# Designing an antibody Fv against quinol monooxygenase YgiN

Target, Streptomyces quinol monooxygenase YgiN: MPIAAVMTFQGATLDQYDQALADMGFTPGGAAAPGELFHFATAIDGGIRITEIWESPDQFEAFTRDVVGPAAAKAGITELPEVSVVPIHNHLSA

Starting Fv, numbered sequentially along each chain: VH: QVQLKESGPDLVQPSQTLSLTCTVSGFSVTDYEVHWVRQPPGKGLEWVGTLKSDGDADYNSALKSRLSISRDTSKNQVFLKLSSLETEDTAMYYCTRLFLGYFTTKKKSYWGQGTSVTVSS VL: DIQMTQTTSSLSASLGDRVTFSCRASQDIGYYLNWYQQKPDGTVKLLIFYVKYLGSGVPSRFSGSGSGTDYSLTIANLEQEDFATYFCQQYSSLPYTFGSGTKLEIK

Co-folded model of the target and the binder:
């Protein structure tokens, strides 16, 4: 069941996001994780927001636990984000 | 409503194979991991293994040579097989959906009521 | 394998007391530490995840702290329903492992 996940990290910076992404082995504009259908990051007032689309909730939970969490902590992001996870009905891409 | 329910024999003999079934409702075993956890009498909890949503399994290294975890997706069931039983395998066996997450939207683990298994000659 | 040590097997306390449970990991597990409550009937409930965050429906008298290898669970203002056994659990690496538990008994 495909899902949309929106994560809001108050107090985190795009520099910390960039460091975490590089530590996980991702490059700007490059490929997403296995099972991740889309990913983008934006600045917000006082923090950052990450939006992702995943093939299944288990892939999202496993990746955030095993890969994102360690990299985020190393980059100085030690508080958990606010998270919204909902099933998606459809998605279109270019 | 999420529910997990264990079923299987309550008495087995050493050297036999334990076969347990976890019947799952409220979520698909293709969307979430299901874990097996056991608790010997008067002792702590021991993680036995995990059936991942893709059907592959992870096993506790202490049990791996004797252990098989599989599923039937059409019945939404997860199975545990533990061969070459020893008296030390006597325990309450639980199937669970653990919360092992990084994010905060779901903050609950779901446990079956457990099934008691005694290995005795 | 990461060993989780809870050296105290039981604690005695009275209603209204504040108690603290200790848990030590054999290696750095970061923030990947859960606490569970097990009632005498065998029912298991997630209390704390990621060291300090409350599980669903868990009252604020429960709190967690720690980092690296040393972790604590604290219950303030003990109530009747809090007399149970408490387990820590790491999920930093496989196999996931639990502490042996600390039983909280009425004094």
């Amino acid at each position: 069941m495909p899902i949309a996940a929106v994560m809001t990290f108050q107090g985190a910076t795009l520099d910390q996001y960039d460091q975490a992404l590089a530590d996980m082995g991702f490059t700007p504009g490059g490929a997403a994780a296995p099972g991740e259908l889309f990913h983008f990051a934006t600045a917000i007032d006082g923090g950052i927001r990450i939006t992702e689309i995943w093939e299944s909730p288990d892939q999202f939970e496993a990746f955030t636990r095993d890969v994102v969490g360690p990299a985020a902590a190393k980059a100085g992001i030690t508080e958990l984000p606010e998270v919204s996870v909902v099933p998606i009905h459809n998605h279109l891409s270019a | 409503q999420v529910q997990l329910k264990e079923s299987g024999p309550d008495l087995v003999q050493p050297s036999q194979t334990l076969s347990l079934t976890c019947t799952v409702s409220g979520f698909s075993v293709t969307d979430y991991e299901v874990h097996w956890v056991r608790q010997p009498p008067g002792k702590g909890l021991e993680w036995v293994g995990t059936l991942k949503s893709d059907g592959d399994a992870d096993y506790n290294s202490a049990l791996k040579s004797r252990l098989s975890i599989s599923r039937d997706t059409s019945k939404n069931q997860v199975f545990l097989k533990l061969s070459s039983l020893e008296t030390e395998d006597t325990a309450m066996y639980y199937c669970t959906r653990l919360f092992l997450g990084y994010f905060t939207t779901k903050k609950k683990s779901y446990w079956g009521q457990g099934t008691s298994v005694t290995v005795s000659s | 394998d990461i060993q989780m040590t809870q050296t105290t097997s039981s604690l005695s306390a009275s209603l209204g007391d504040r108690v603290t449970f200790s848990c030590r990991a054999s290696q750095d597990i970061g923030y990947y530490l859960n606490w569970y409550q097990q009632k005498p009937d065998g029912t298991v409930k997630l209390l704390i995840f990621y060291v300090k965050y409350l599980g669903s429906g868990v009252p604020s008298r429960f709190s967690g702290s720690g980092s690296g290898t040393d972790y604590s669970l604290t219950i303030a203002n003990l109530e009747q329903e809090d007399f149970a056994t408490y387990f820590c659990q790491q999920y930093s690496s496989l196999p996931y492992t639990f502490g042996s538990g600390t039983k909280l008994e009425i004094k």

All structures and binding outcomes here were predicted by a computer model's assessment of the interface, not measured.

## Trial 1

VH Ser53→Lys/VH Phe103→Leu/VL Tyr53→Met gave far lower predicted affinity than the start. Originally, VH Ser53 hydrogen-bonded to target Asp58, VH Phe103 rested against target Phe60 and Val83, and VL Tyr53 hydrogen-bonded to target Glu79 and the Leu80 backbone. Methionine lacks tyrosine's hydroxyl, a plausible cost, but the variant could not be placed reliably enough to read its contacts.

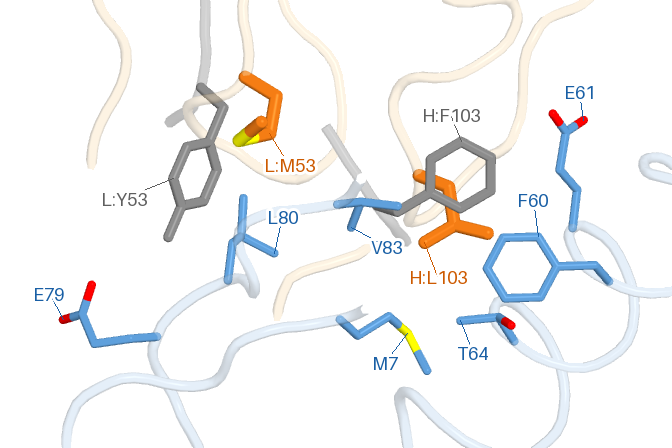
VH Phe103→Leu/VL Tyr53→Met, with old side chains gray, new ones orange, and target residues including Phe60, Glu79 and Val83 blue. Only one of the repeated predictions is pictured each time, with dashes for its possible hydrogen bonds; a bond that most other predictions lack is treated as absent in the text.

## Trial 2

VH Asp31→Gly/VH Leu100→Tyr/VL Phe49→Trp was predicted to be severely damaging. VH Asp31 had engaged target Met1, Pro57 and Asp58, VH Leu100 had grazed target Arg65, and the framework residue VL Phe49 had touched target Leu80. No dependable binding geometry emerged. Glycine may have loosened CDR-H1, or the larger rings may have crowded their neighbours.

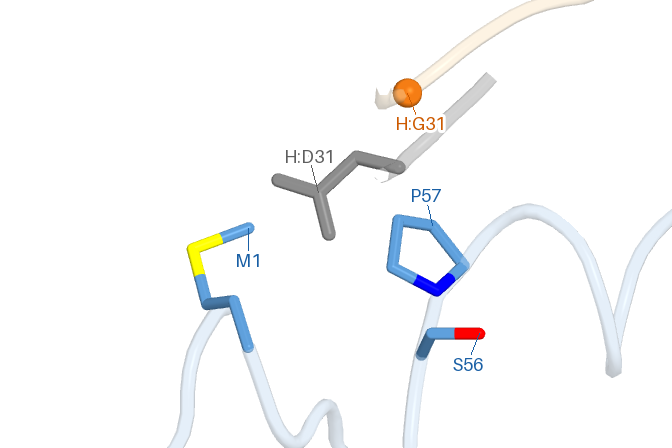
VH Asp31→Gly beside target Met1, Ser56 and Pro57.

## Trial 3

With VH Tyr32→Gln/VH Thr104→Trp/VL Tyr32→Lys, the Fv was expected to be a much weaker binder. VH Tyr32 had covered target Pro57 and Glu61, VH Thr104 had engaged target Leu80 and Pro81, and VL Tyr32 had lain against target Arg65 and Pro70. The new arrangement was uncertain, although repulsion between the lysine and Arg65 was one possible cause.

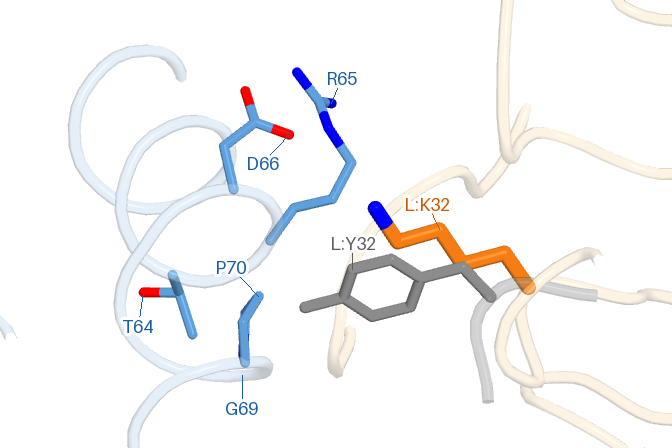
VL Tyr32→Lys near target Arg65, Asp66 and Pro70.

## Trial 4

VL Tyr32→Val/VL Phe49→Trp/VL Tyr91→Arg badly underperformed the start in silico. Both tyrosines had contacted target Arg65, and aromatic rings generally suit arginine's flat, charged end. Trading them for a short side chain and a like charge could have spoiled that environment, but there was no trustworthy complex to inspect, and the tryptophan could also have contributed.

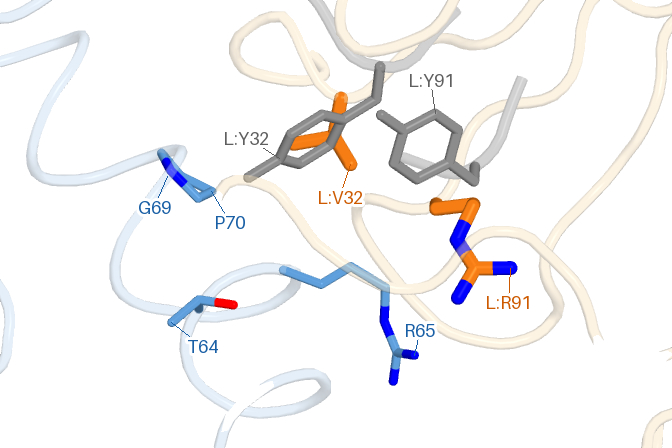
VL Tyr32→Val/VL Tyr91→Arg around target Thr64, Arg65 and Pro70.

## Trial 5

Predicted affinity was much lower for VH Ser53→Arg/VL Tyr32→Phe/VL Tyr91→Ser, so the start remained the best design so far. VH Arg53 touched target Asp58 without serine's hydrogen bonds or any salt bridge. VL Phe32 lost the bond to the target Arg65 backbone and lay against Gly69 and Pro70, while VL Ser91 found no stable partner. The Fv also shifted, undoing the original contacts of VH Asp31. The missing hydrogen bonds probably contributed.

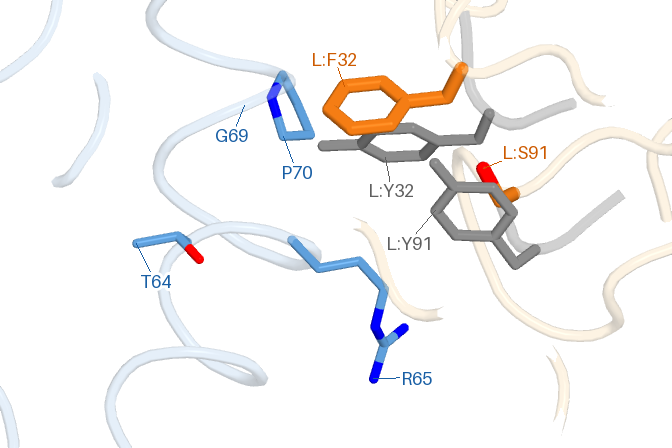
VL Tyr32→Phe/VL Tyr91→Ser with target Arg65, Gly69 and Pro70.

## Trial 6

VH Tyr32→Trp/VH Glu33→Gly/VL Tyr31→Arg outperformed the start in silico, and all three mutations were carried forward. VH Trp32 kept target Pro57 and Glu61 and added Asp58. VH Glu33 had formed a salt bridge with target Arg65 but sat close to the negative Asp58. Glycine removed both charge interactions while preserving a backbone hydrogen bond to Asp58, and the VH Leu100 backbone now bonded to Arg65. VL Arg31 gave up tyrosine's contact with target Thr78. Relief of repulsion or broader aromatic packing may have helped, though neither was isolated.

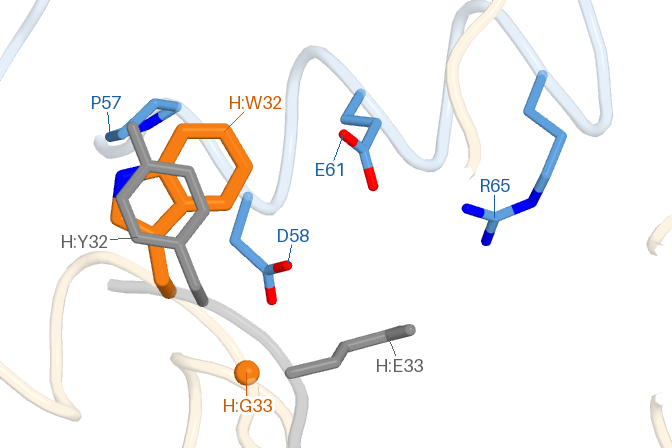
VH Tyr32→Trp/VH Glu33→Gly beside target Pro57, Asp58, Glu61 and Arg65.

## Trial 7

VH Tyr102→Lys/VL Tyr32→Arg/VL Tyr50→Ser was expected to make a far weaker binder than the best design so far. VH Tyr102 had spanned target Thr64, Val68, Gly69, Leu80 and Pro81, with VL Tyr50 also on Leu80 and VL Tyr32 on Arg65. The variant's placement was unresolved. Lysine probably suited that largely nonpolar patch poorly, and arginine risked repelling target Arg65.

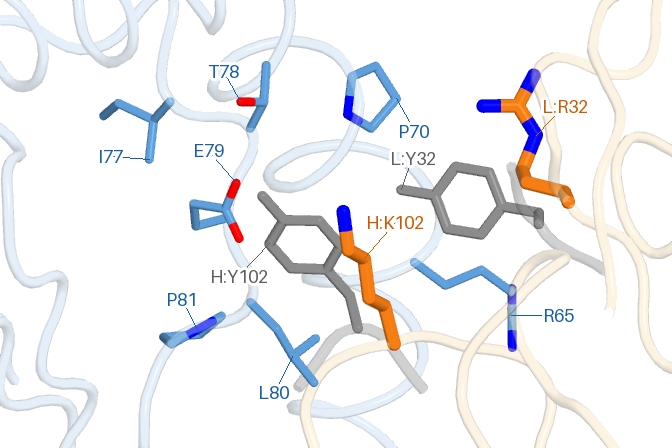
VH Tyr102→Lys/VL Tyr32→Arg with target Arg65, Leu80 and Pro81.

## Trial 8

VH Trp32→Leu/VH Leu100→Thr/VH Phe103→Tyr was predicted to be tolerated, but brought no clear gain and was not kept. VH Thr100 retained the bond to target Arg65, which ran through the binder's backbone. VH Leu32 lost steady contact, and VH Asp31 lost hydrogen bonds. Meanwhile, VH Tyr103 traded target Phe60 for a hydrogen bond to Glu61, and VL Phe49 and VL Tyr53 regained interactions with target Leu80. Gains and losses may have cancelled.

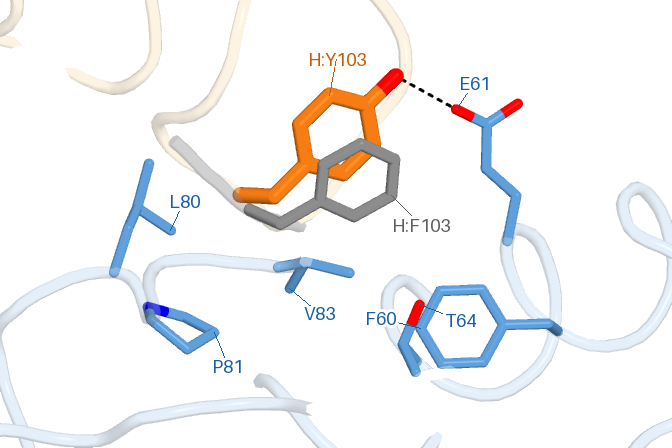
VH Phe103→Tyr among target Phe60, Glu61 and Val83.

## Trial 9

VH Lys52→His/VH Gly101→Tyr lowered predicted affinity. Either residue at VH position 52 only brushed target Asp58. VH Tyr101 settled against target Glu61 and VH Phe103 gained contacts, but VH Tyr102 lost target Thr64, VH Thr104 lost target Leu80, and VH Ser53 lost its bond to target Ser56. Replacing a flexible glycine may have reshaped CDR-H3 at a net cost.

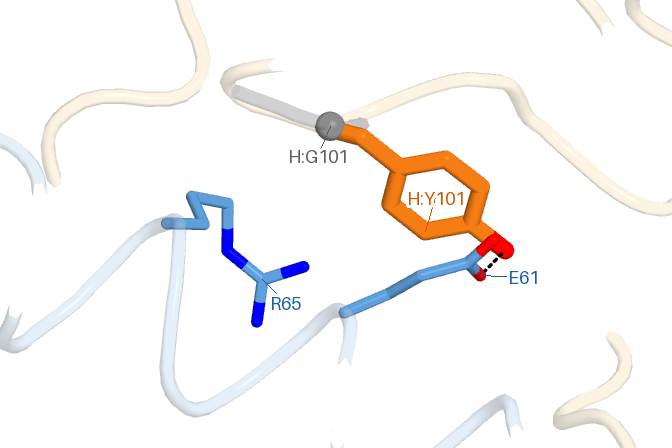
VH Gly101→Tyr near target Glu61 and Arg65.

## Trial 10

In silico, VH Gly33→His/VH Ser53→Lys/VH Leu98→Asn underperformed by a wide margin. VH Gly33 and VH Ser53 had both hydrogen-bonded to target Asp58, whereas VH Leu98 had scarcely reached target Glu61. Larger residues may have blocked the close approach to Asp58, although the model offered no reliable structure to confirm it.

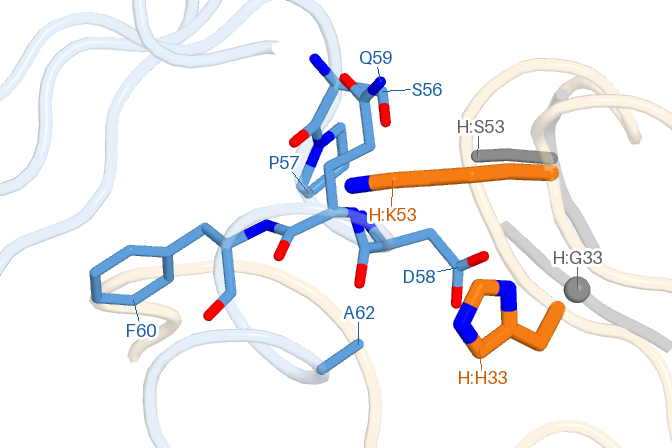
VH Ser53→Lys/VH Gly33→His, overlaid on the earlier design's pose, near target Ser56, Asp58 and Gln59.

## Trial 11

VH Tyr102→Leu/VH Thr104→Val was predicted to be advantageous and gave the new best design so far. VH Leu102 touched target Arg65 and Leu80, a smaller footprint than tyrosine's, and VH Val104 lost threonine's hydrogen bonds to target Pro81, merely skimming Val83. However, the unchanged VH Phe103 left target Phe60 and Val83 and now nestled among Met7, Phe9, Thr64, Val68, Leu80 and Pro81. Together, the mutations apparently let their neighbour fill a hydrophobic pocket.

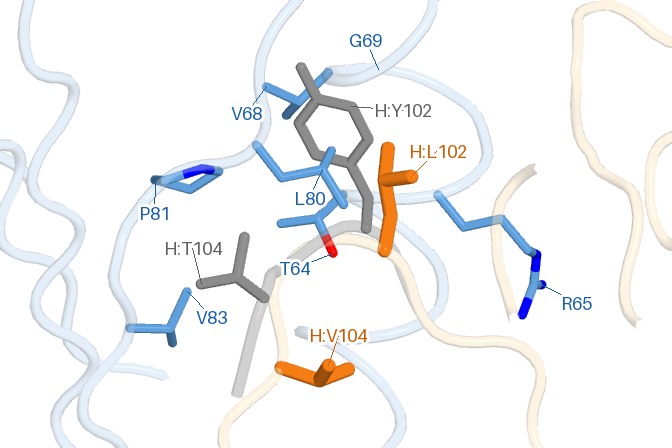
VH Tyr102→Leu/VH Thr104→Val with target Arg65, Leu80, Pro81 and Val83.

## Trial 12

After VH Leu102→Tyr/VH Phe103→Ile/VH Val104→Ile, predicted affinity was far lower. VH Tyr102 recovered much of its former patch, and VH Ile104 formed backbone hydrogen bonds with target Pro81 and Val83. But VH Ile103 reached only target Phe60 and Val83, and VH Thr105 lost target Ser84 and Val85. The added bonds seemingly could not make up for the lost packing.

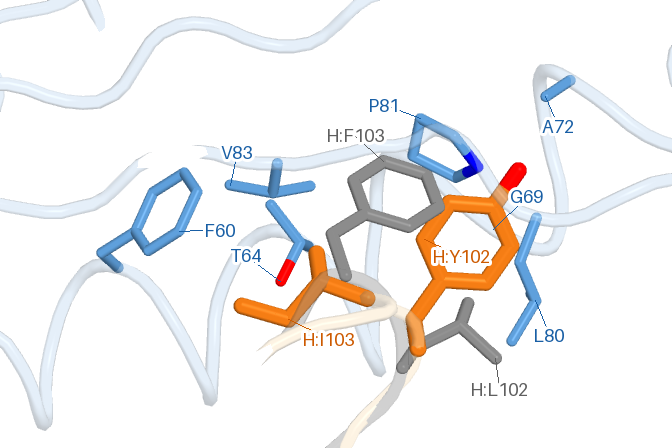
VH Phe103→Ile/VH Leu102→Tyr among target Phe60, Thr64, Leu80 and Val83.

## Trial 13

VH Thr105→Phe/VL Tyr32→Trp yielded what was expected to be a much weaker binder. VH Thr105 had followed the target strand from Val83 to Val85, whereas phenylalanine touched Val85 and Pro57. VL Trp32 kept its interactions with target Arg65 and added Gly69 and Pro70, while VL Tyr53 lost its bond to the target Leu80 backbone. These contacts did not readily explain so large a drop.

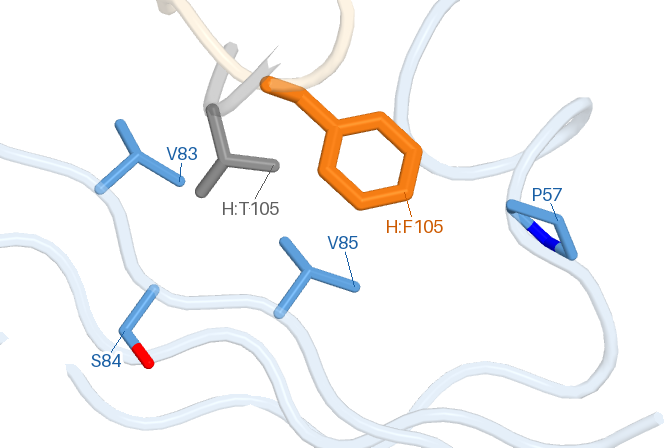
VH Thr105→Phe beside target Pro57, Val83, Ser84 and Val85.

## Trial 14

The pair VH Leu100→Tyr/VH Val104→Leu was predicted to be highly damaging. VH Leu100 had both packed against target Arg65 and bonded to it through its backbone, but tyrosine hardly reached it. VH Leu104 met target Phe60 and Glu61, and VH Trp32 lost target Asp58. The bulkier residues may have pulled CDR-H3 away from Arg65.

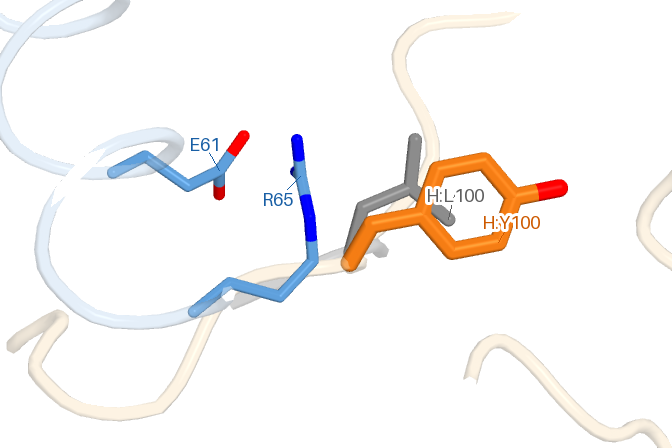
VH Leu100→Tyr near target Glu61 and Arg65.

## Trial 15

VH Phe103→Leu/VL Tyr91→Lys greatly underperformed the best design so far in silico. VH Leu103 touched target Phe60, Thr64 and Pro81 but missed Met7, Phe9, Val68 and Leu80. VL Lys91 made only glancing contact with the like-charged target Arg65, and VH Gly33 lost its bond to target Asp58. New hydrogen bonds from VH Gly101 to target Glu61 and VL Tyr96 to Arg65 apparently did not compensate.

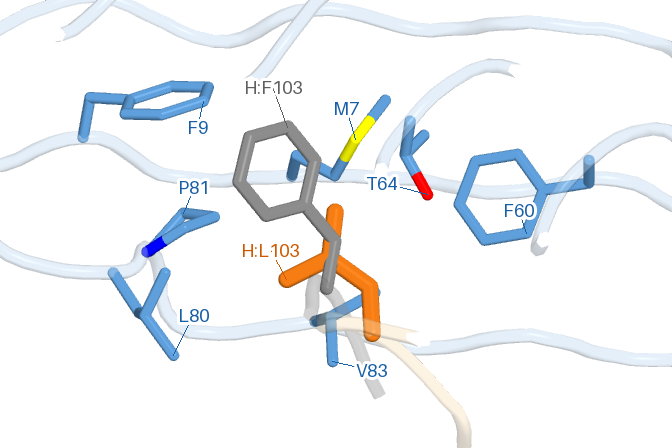
VH Phe103→Leu among target Met7, Phe9, Phe60, Thr64 and Pro81.

## The best design and what the predictions favor

The design from trial 11 was the overall best, with far higher predicted affinity than the start. It carried VH Tyr32→Trp/VH Glu33→Gly/VH Tyr102→Leu/VH Thr104→Val/VL Tyr31→Arg.

Final sequence: VH: QVQLKESGPDLVQPSQTLSLTCTVSGFSVTDWGVHWVRQPPGKGLEWVGTLKSDGDADYNSALKSRLSISRDTSKNQVFLKLSSLETEDTAMYYCTRLFLGLFVTKKKSYWGQGTSVTVSS VL: DIQMTQTTSSLSASLGDRVTFSCRASQDIGRYLNWYQQKPDGTVKLLIFYVKYLGSGVPSRFSGSGSGTDYSLTIANLEQEDFATYFCQQYSSLPYTFGSGTKLEIK

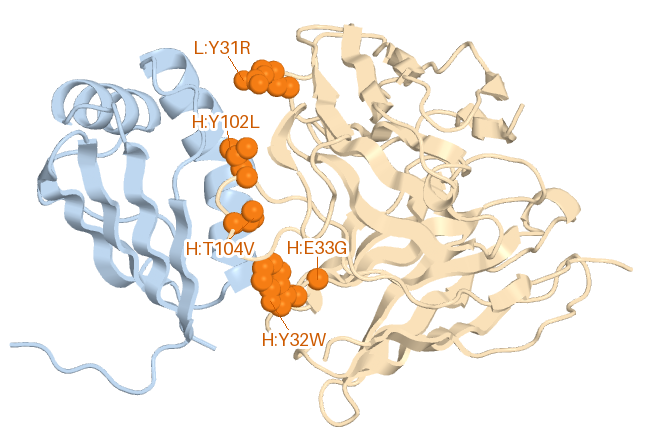
The final complex, with the target pale blue, the binder pale orange and side chains that differ from the start as orange spheres.

Because mutations always came in groups, preferences at single positions remain inferences. The predictions favor an aromatic residue at VH 103, particularly phenylalanine flanked by Leu102 and Val104 and reaching the pocket around target Met7, Phe9 and Val68. Near target Asp58, they favor small hydrogen-bonding residues, VH Gly33 and Ser53, with VH Asp31 and Trp32 alongside, although the tryptophan was replaceable in one combination.

Target Arg65 appears best served by uncharged partners: VH Leu100, VL Tyr32 and VL Tyr91. VL Phe49, Tyr50 and Tyr53 supply aromatic cover for target Leu80, VL Lys52 pairs with target Glu79, and VH Thr105 lies along the target strand at Val83 to Val85.

The predictions argue against lysine or arginine at VH 53, VL 32 or VL 91, aliphatic replacements for VH Phe103, and new aromatic bulk at VH 100, 101 or 105. Extra contacts at a mutated position did not reliably raise predicted affinity, so each mutation is best judged together with what happens to its neighbours.